Side-chain substitutions in a minibinder against the 2-halobenzoate 1,2-dioxygenase small subunit

An isoleucine in a largely polar loop was the most distinctive residue of the site on the target, the small subunit of 2-halobenzoate 1,2-dioxygenase from Pseudomonadota. All structures and binding effects described here were computed, and none was measured experimentally.

Target sequence: MIALKDVAQEVLHKEAVFLDDQRWDDWLALYTPDCEYWAPTWRTEDELTNDPRSQISHVYYASRAGLEDRIVRIRSGKSPASTPMRRTAHVLGPVMLEDGATDSTLAVRATWVTHVFDPRHREQFTFFGSSEYTLRREGEWKISRKMILVKNDYFPAVVDVYCF

Starting minibinder, 63 residues: MTEDEKRVIEKVKKMRPGKFYYFVQNNPNFAKVFAKAVEEVPDPKLRKIFRKALKEYSPYDLR

Modelled complex:
């Protein structure tokens, strides 16, 4: 019997490894087709975007199609931020199940740090924050929602999905 | 026009092209608001660049 926290950690660790290893198809397969993917902006020092339908975000996709479009652009060589491909290391911090789990749905909160290295300019960037996930069981446990809170919302360069 | 839309329009008017490309690609649900905002960009050269970015990267241009 696998504890639900172990299930959640496995999904989140897979995401980190698949992104770091540029396993784009495996990464996309972790998401449900109808997933929500959202990185709100800091509107003020204390306030985030709270409605992605009426307020602009760093990223908001109402389905996996947006993530698929990003991967298409990365693979095409037409993304300047990904040409040459940046090297990443995701460091996953504490992972916590939130209240309200059901037989088919988990709410998961995690902290993270991503180190990003630009091999052309020999520059390093670090992003950090927390993310909230909804996992939904569809045979396997998959990501149906990811909300990404970037706490150092300083973006010295154009970033892409592999930075979170 | 809502207050939130006005804020987006003002933000677009201050953007450089790289930032505009980023937001257009990553906020497809704002395509109509971006189209409106582009027409309020004062610099005609920048406005032309933003129109091209919107046409290339926004699903709104597909009707």
């Amino acid at each position: 019997m696998i504890a639900l926290k172990d299930v959640a950690q496995e999904v989140l660790h897979k995401e980190a490894v698949f992104l770091d290893d540029q396993r784009w198809d495996d990464w996309l397969a972790l998401y449900t087709p109808d997933c929500e993917y959202w990185a709100p902006t800091w509107r003020t020092e204390d306030e985030l975007t709270n409605d992605p339908r009426s307020q602009i975000s760093h990223v908001y996709y109402a389905s996996r199609a947006g993530l698929e479009d990003r991967i298409v652009r990365i693979r095409s060589g037409k993304s300047p931020a990904s040409t040459p491909m940046r090297r990443t290391a995701h460091v996953l911090g504490p992972v916590m199940l939130e209240d309200g789990a059901t037989d088919s749905t988990l709410a998961v909160r995690a902290t993270w740090v991503t180190h990003v290295f630009d091999p052309r300019h020999r520059e390093q960037f670090t992003f950090f924050g927390s993310s909230e996930y909804t996992l939904r069981r569809e045979g396997e446990w998959k990501i149906s929602r990811k909300m990404i809170l970037v706490k150092n919302d300083y973006f010295p360069a154009v970033v892409d999905v592999y930075c979170f | 026009m809502t207050e939130d839309e006005k804020r987006v329009i003002e933000k677009v008017k201050k953007m450089r092209p790289g930032k505009f490309y980023y937001f257009v690609q990553n906020n497809p649900n704002f395509a109509k608001v971006f189209a409106k905002a582009v027409e309020e960009v004062p610099d005609p050269k920048l406005r032309k660049i933003f129109r091209k970015a919107l046409k290339e990267y926004s699903p709104y241009d597909l009707r």

In the starting model, binder residues V8, F23, F30 and F34 gathered around that isoleucine, I56. Binder residues Q25 to N29 ran along the same target loop and the adjoining strand, which carries Y60 and Y61. Each round introduced substitutions into the working design, the best binder up to that point, and was judged against it.

Introduced into the binder in round 1, Y22T + P28I was a large setback for predicted binding. Y22 had rested against target H58 and V159, and P28 against target Y61, but the variant could not be placed reliably. Losing either the broad aromatic ring or the backbone restraint of proline could have been responsible.

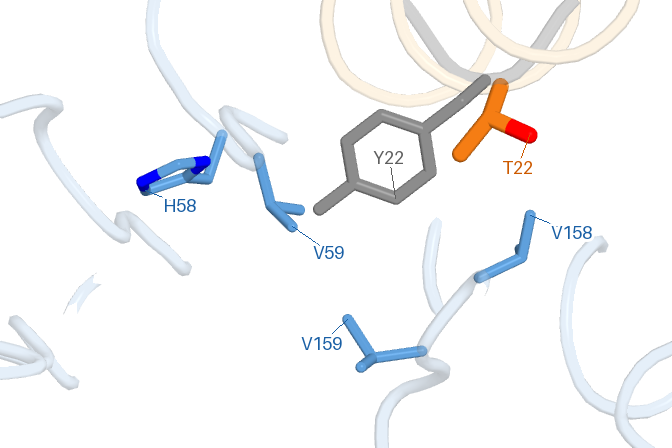
Y22T overlaid on the earlier pose, with the old side chain in gray, the new one in orange and target H58, V59, V158 and V159 in blue. Only one of the repeated predictions is pictured each time, with dashes for its possible hydrogen bonds; the discussion ignores those that don't recur across predictions.

In round 2, introducing N27W + F30Y sharply lowered predicted affinity. N27 had hydrogen-bonded to the backbone of target S57, while F30 lay along the target loop from R53 to I56. No dependable complex emerged, possibly because one or both larger side chains crowded this loop.

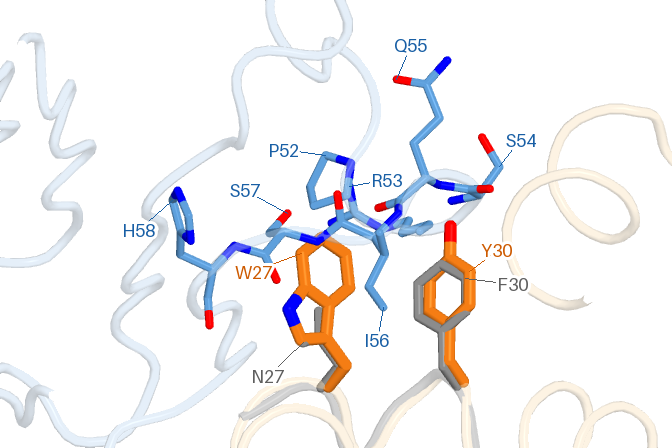
N27W + F30Y overlaid on the earlier pose beside target residues P52 to H58.

With K11Q in round 3, predicted binding improved. The lysine in the binder's first helix had only grazed target I56, whereas glutamine settled against it. A neutral side chain is probably easier to accommodate beside a hydrophobic residue than a charged one. K11Q entered the working design.

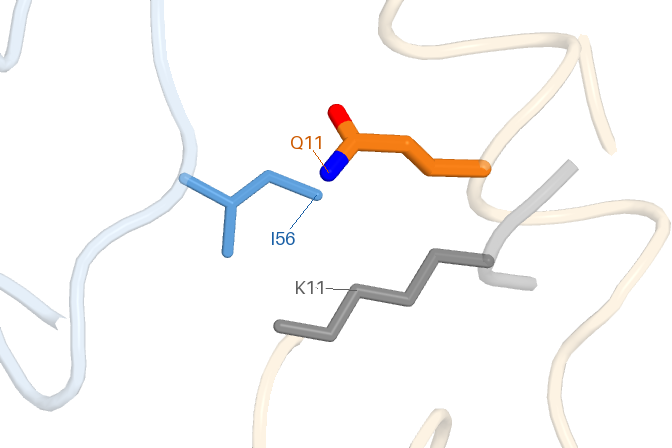
K11Q beside target I56.

When N29A was engineered into the binder in round 4, the target was predicted to find it a much looser partner. N29, in the loop after the second helix, had formed a hydrogen bond with the backbone of target P52 and touched target Y60. Alanine lacks the amide for that bond, and the absence of a credible pose suggested that N29 helped to position the binder.

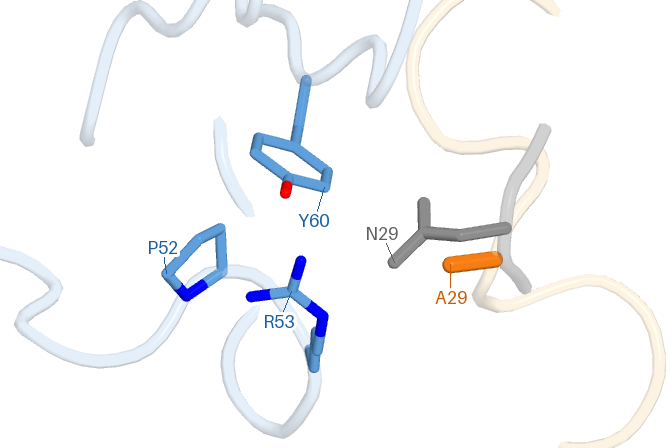
N29A with target P52, R53 and Y60.

Predicted affinity following Q25M + N26S in round 5 was roughly maintained. Both positions, at the end of the second helix, kept their backbone hydrogen bonds to the target strand. M25 exchanged a hydrogen bond to target R70 for packing against target R70 and R73, while S26 bonded to R70 in place of target Y61. Elsewhere, binder D4 gained a salt bridge to target R43, and binder Q11 left target I56. These changes may have offset one another, and the pair was not kept.

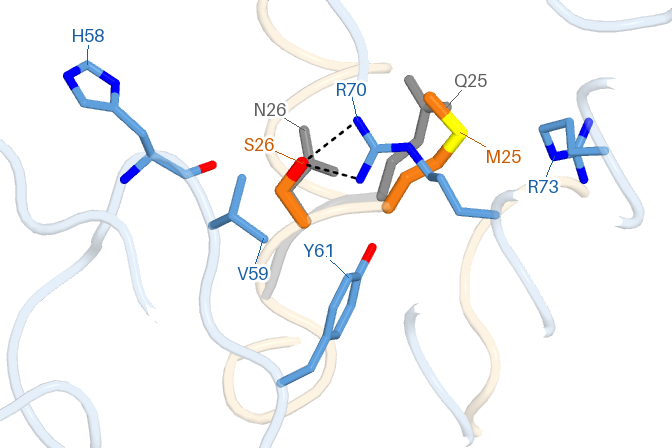
Q25M + N26S with target H58, V59, Y61, R70 and R73.

In round 6, F23M + F30V was a major setback for modelled binding. Position 23 moved from target I56 to H58, and V30 reached only I56 of the loop that phenylalanine had covered. The binder shifted, making new contacts that included target Y154 but losing the hydrogen bond from its Y22 to the backbone of target H58. Thinner coverage of the loop was a plausible cause, although neither substitution was tested alone.

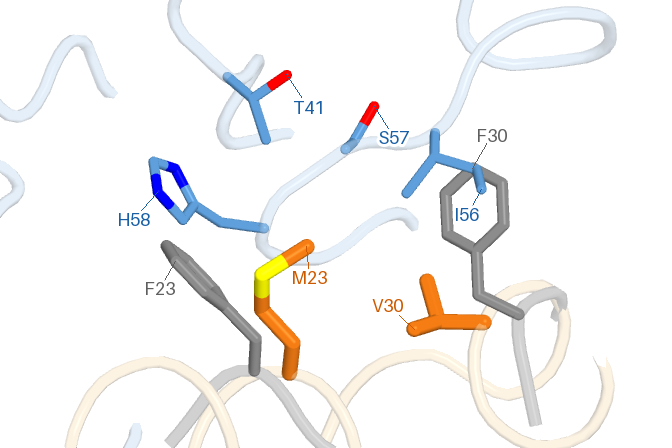
F23M + F30V near target T41, I56, S57 and H58, with the old binder overlaid on the new pose.

Introducing N26E + N27D in round 7 lowered predicted affinity. E26 kept the backbone pairing with target Y60 and bonded to the backbone of target A62, but D27 lost the bond to target S57 and found no stable partner. The binder moved, and despite new contacts elsewhere, its Q25 lost the hydrogen bonds to target Y61 and R70. Unlike an amide, a carboxylate cannot donate a hydrogen bond, which may explain the loss at position 27.

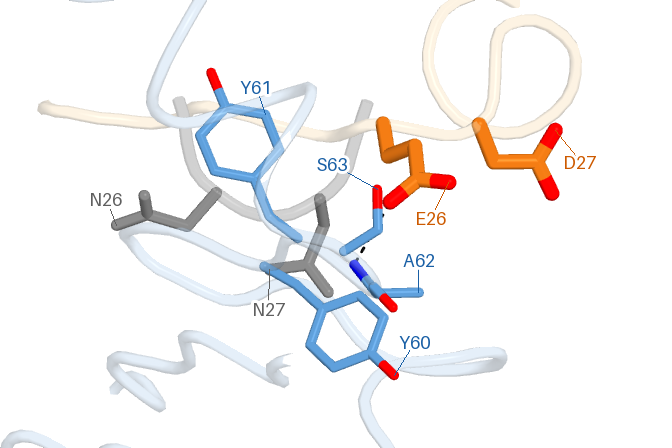
N26E + N27D near target residues Y60 to S63, with the old binder overlaid on the new pose.

With Q25E + N26I in round 8, predicted binding weakened greatly. The pair removed the amides that had bonded to target R70 and Y61, and no trustworthy pose remained. Isoleucine branches close to the backbone and might have disturbed the pairing with target Y60, but its effect could not be separated from that of the new charge.

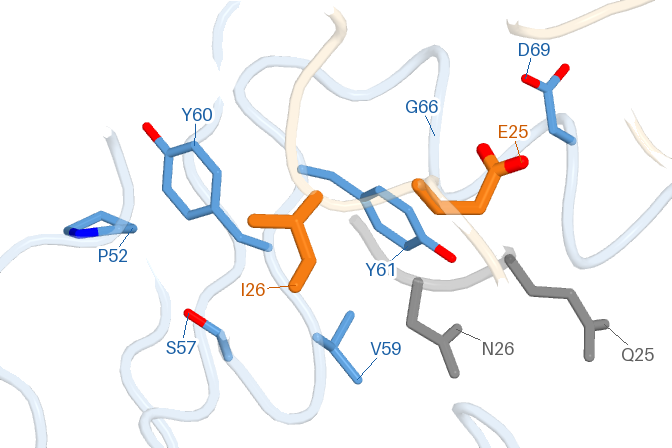
Q25E + N26I overlaid on the earlier pose near target V59, Y60, Y61, G66 and D69.

In round 9, K19L + E56M made the binder a far looser predicted partner. Binder K19 had only brushed target F155, and L19 made no lasting contact. Binder position 56 stayed at the fringe of target R73. These marginal contacts did not explain so large a loss.

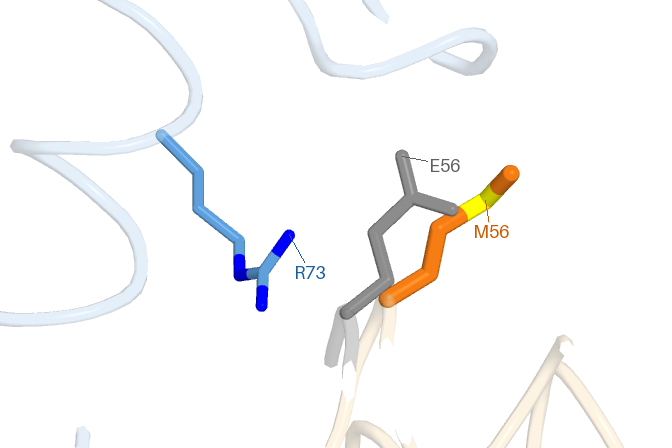
Binder substitution E56M beside target R73.

Computed affinity following F30N + F34A in round 10 decreased steeply. Both phenylalanines, one in the binder loop and one in the third helix, had met target I56. The variant had no well-defined placement, consistent with the removal of much of the hydrophobic surface around that residue.

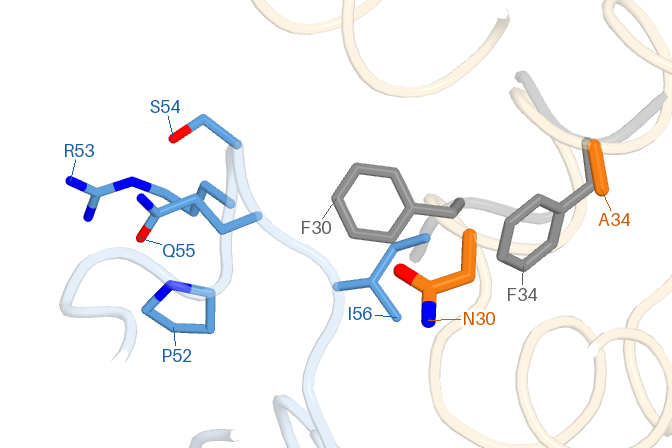
F30N + F34A overlaid on the earlier pose beside target residues P52 to I56.

Introduced alone in round 11, F34Y was a severe setback for predicted binding. It added just a hydroxyl to a ring that had contacted target I56, yet the complex could no longer be modelled with confidence. The hydroxyl may have lacked room or a polar partner, either at the interface or within the binder.

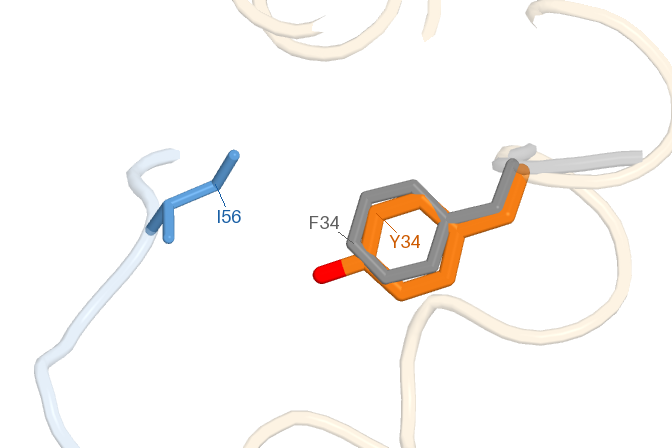
F34Y beside target I56.

In round 12, introducing F30W greatly lowered predicted affinity. Tryptophan still lay against target S54, Q55 and I56 and added a hydrogen bond to the backbone of target P52. However, the contact with target R53 disappeared, as did that between binder Q11 and target I56. The larger ring may have disturbed the fit by more than the new bond could repay.

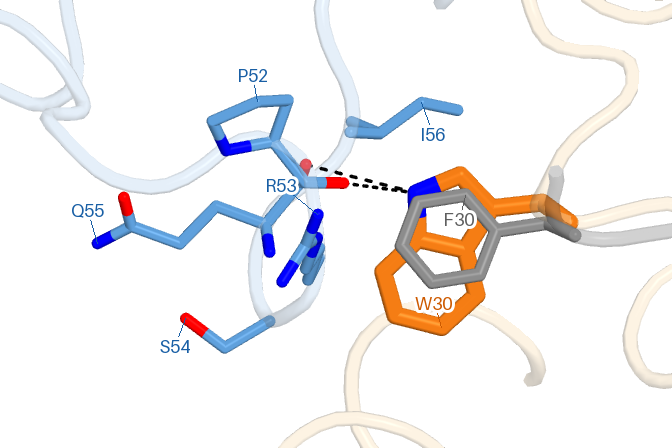
F30W with target residues P52 to I56.

With N27Q + F34I in round 13, modelled binding weakened sharply, and the binder's position became uncertain. Glutamine lengthened the side chain that had reached the backbone of target S57, and isoleucine replaced the flat ring beside target I56. Each kept the polar or nonpolar character of its predecessor, suggesting that length or shape mattered at one or both positions.

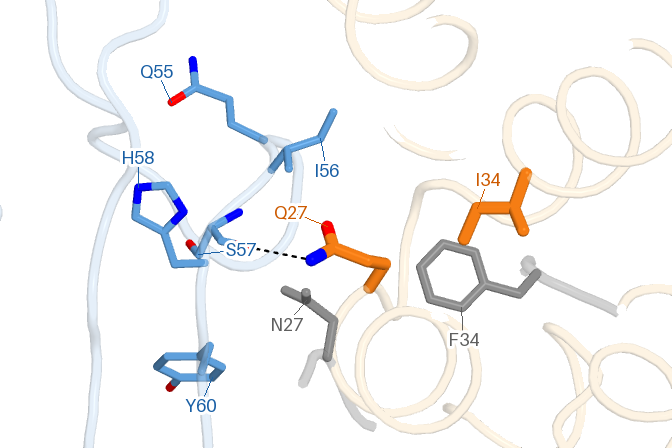
N27Q + F34I with target Q55, I56, S57, H58 and Y60.

When F23T + N26W was engineered into the binder in round 14, the target was predicted to find it a tighter partner. T23 stayed in contact with target I56. W26 gave up the hydrogen bond to target Y61 but kept the backbone pairing with Y60 and spread across target V59, Y61, R70, D160 and V161. Binder Y22 lost its contacts with target H58 and V159. The broad indole surface was a likely source of the gain, although T23 may have contributed. Both substitutions joined the working design.

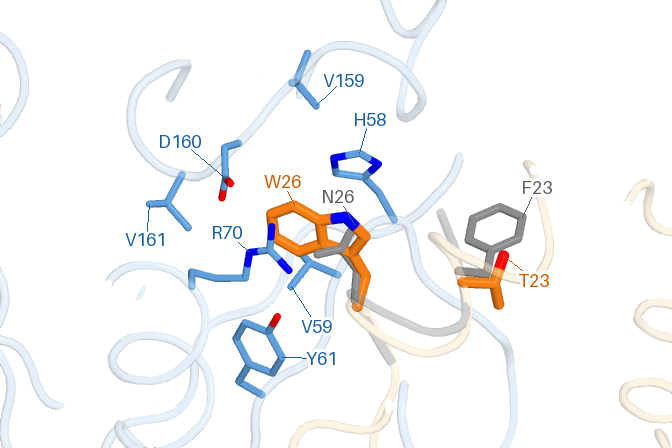
F23T + N26W with target H58, V59, Y61, R70 and V159 to V161.

Predicted affinity following Y57W in round 15 was essentially maintained. Either ring at this binder loop position leaned against target R73, as aromatic faces often do with arginine. The extra surface appeared to add little, and tyrosine was retained.

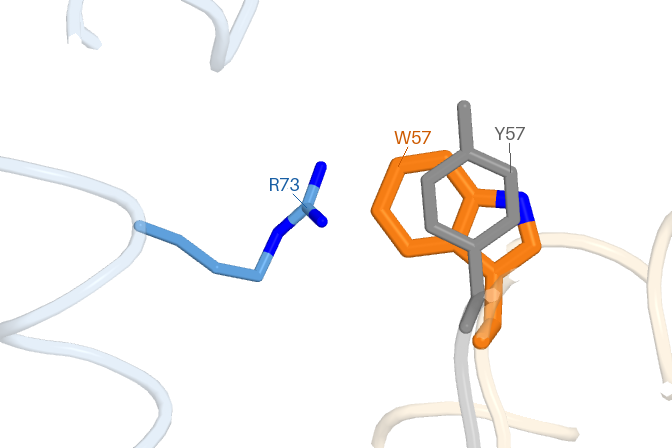
Y57W beside target R73.

In round 16, S58D was an approximately neutral change for predicted binding. Neither serine nor aspartate at this binder loop position engaged the target consistently, which fitted the outcome. The substitution was not carried forward.

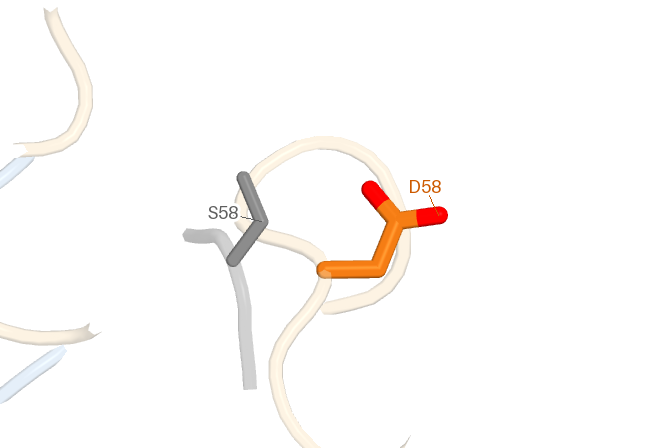
S58D, with no target residue close enough to be drawn.

Introducing F34D + Y57F in round 17 lowered predicted affinity drastically and left no reliable pose. By then binder F34 only skimmed target I56, while binder Y57 lay against target R73. Placing a charge at a hydrophobic helix position seemed the likelier cause, perhaps through the binder's own fold, but the two substitutions were not separated.

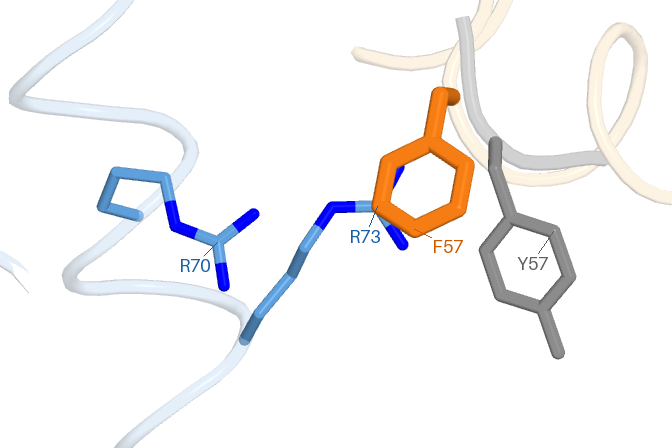
Y57F overlaid on the earlier pose near target R70 and R73.

With R7K + F30L in round 18, predicted binding improved. L30 kept contact with target S54 and I56 but no longer reached R53 or Q55. Binder R7 had lacked a stable partner, and K7 sat near the like charge of target R43. Binder D4 gained hydrogen bonds to target S54 and Q55, while also approaching the like charge of target D51. Leucine may have preserved the hydrophobic contact while letting the first helix settle against the loop, though neither substitution could be credited alone. Both entered the working design.

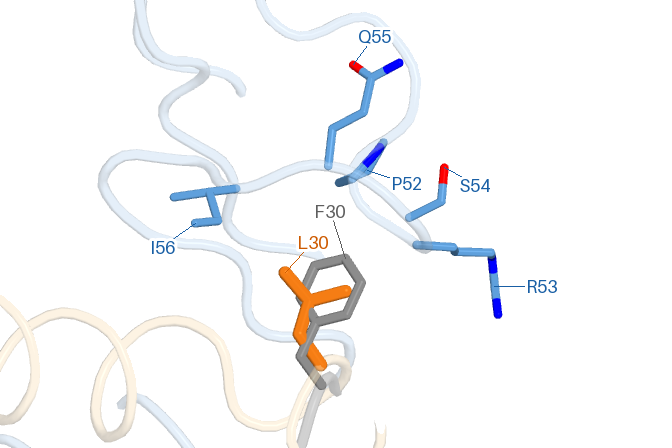
F30L with target residues P52 to I56.

In round 19, L30G + S58D made the binder a much looser predicted partner, with no convincing placement. Glycine removed the side chain that had met target S54 and I56 and probably made the binder loop more flexible. Because binder S58 had no regular target contact and S58D had been about neutral earlier, L30G was the probable cause.

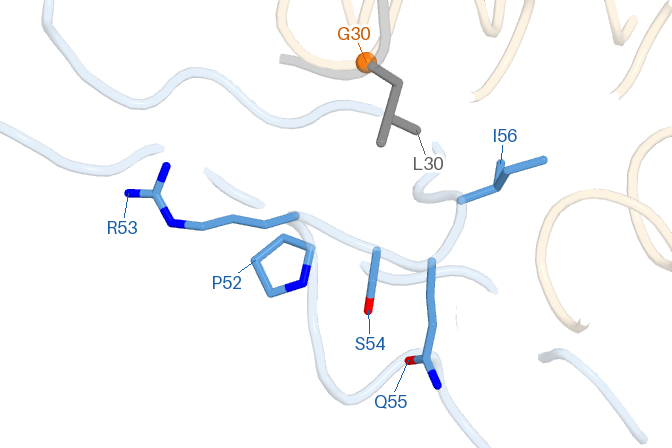
L30G with target residues P52 to I56.

The best design overall came from round 18 and carried R7K + K11Q + F23T + N26W + F30L. Its interface was modelled with confidence, and its predicted binding was far better than that of the starting design.

Final sequence: MTEDEKKVIEQVKKMRPGKFYYTVQWNPNLAKVFAKAVEEVPDPKLRKIFRKALKEYSPYDLR

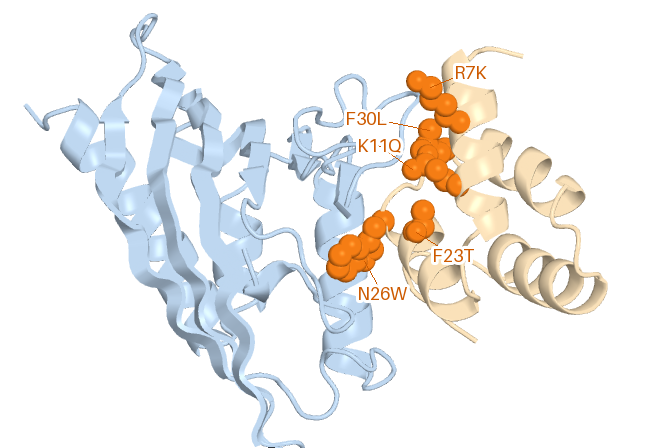
The whole final complex, with the target in pale blue, the binder in pale orange and the side chains that differ from the start as orange spheres.

Taken together, the predictions favored a binder that surrounded target I56 with closely fitted, uncharged side chains, here including V8, Q11, T23, L30 and F34. Binder position 30 suited leucine or phenylalanine. Tryptophan fared poorly there, as did pairs containing tyrosine, valine, asparagine or glycine. Position 34 was best left as phenylalanine, since even an added hydroxyl was costly.

The predictions also favored hydrogen bonds to the target backbone, from binder N27 and N29 to target S57 and P52, and from the binder main chain at position 26 to target Y60. Tryptophan at 26, introduced with T23, gave broad coverage of target V59, Y61, R70 and D160, flanked by binder Q25 and P28. The changes to avoid were those that replaced the asparagines at 27 and 29, or that stripped, enlarged or charged the hydrophobic side chains at 30 and 34.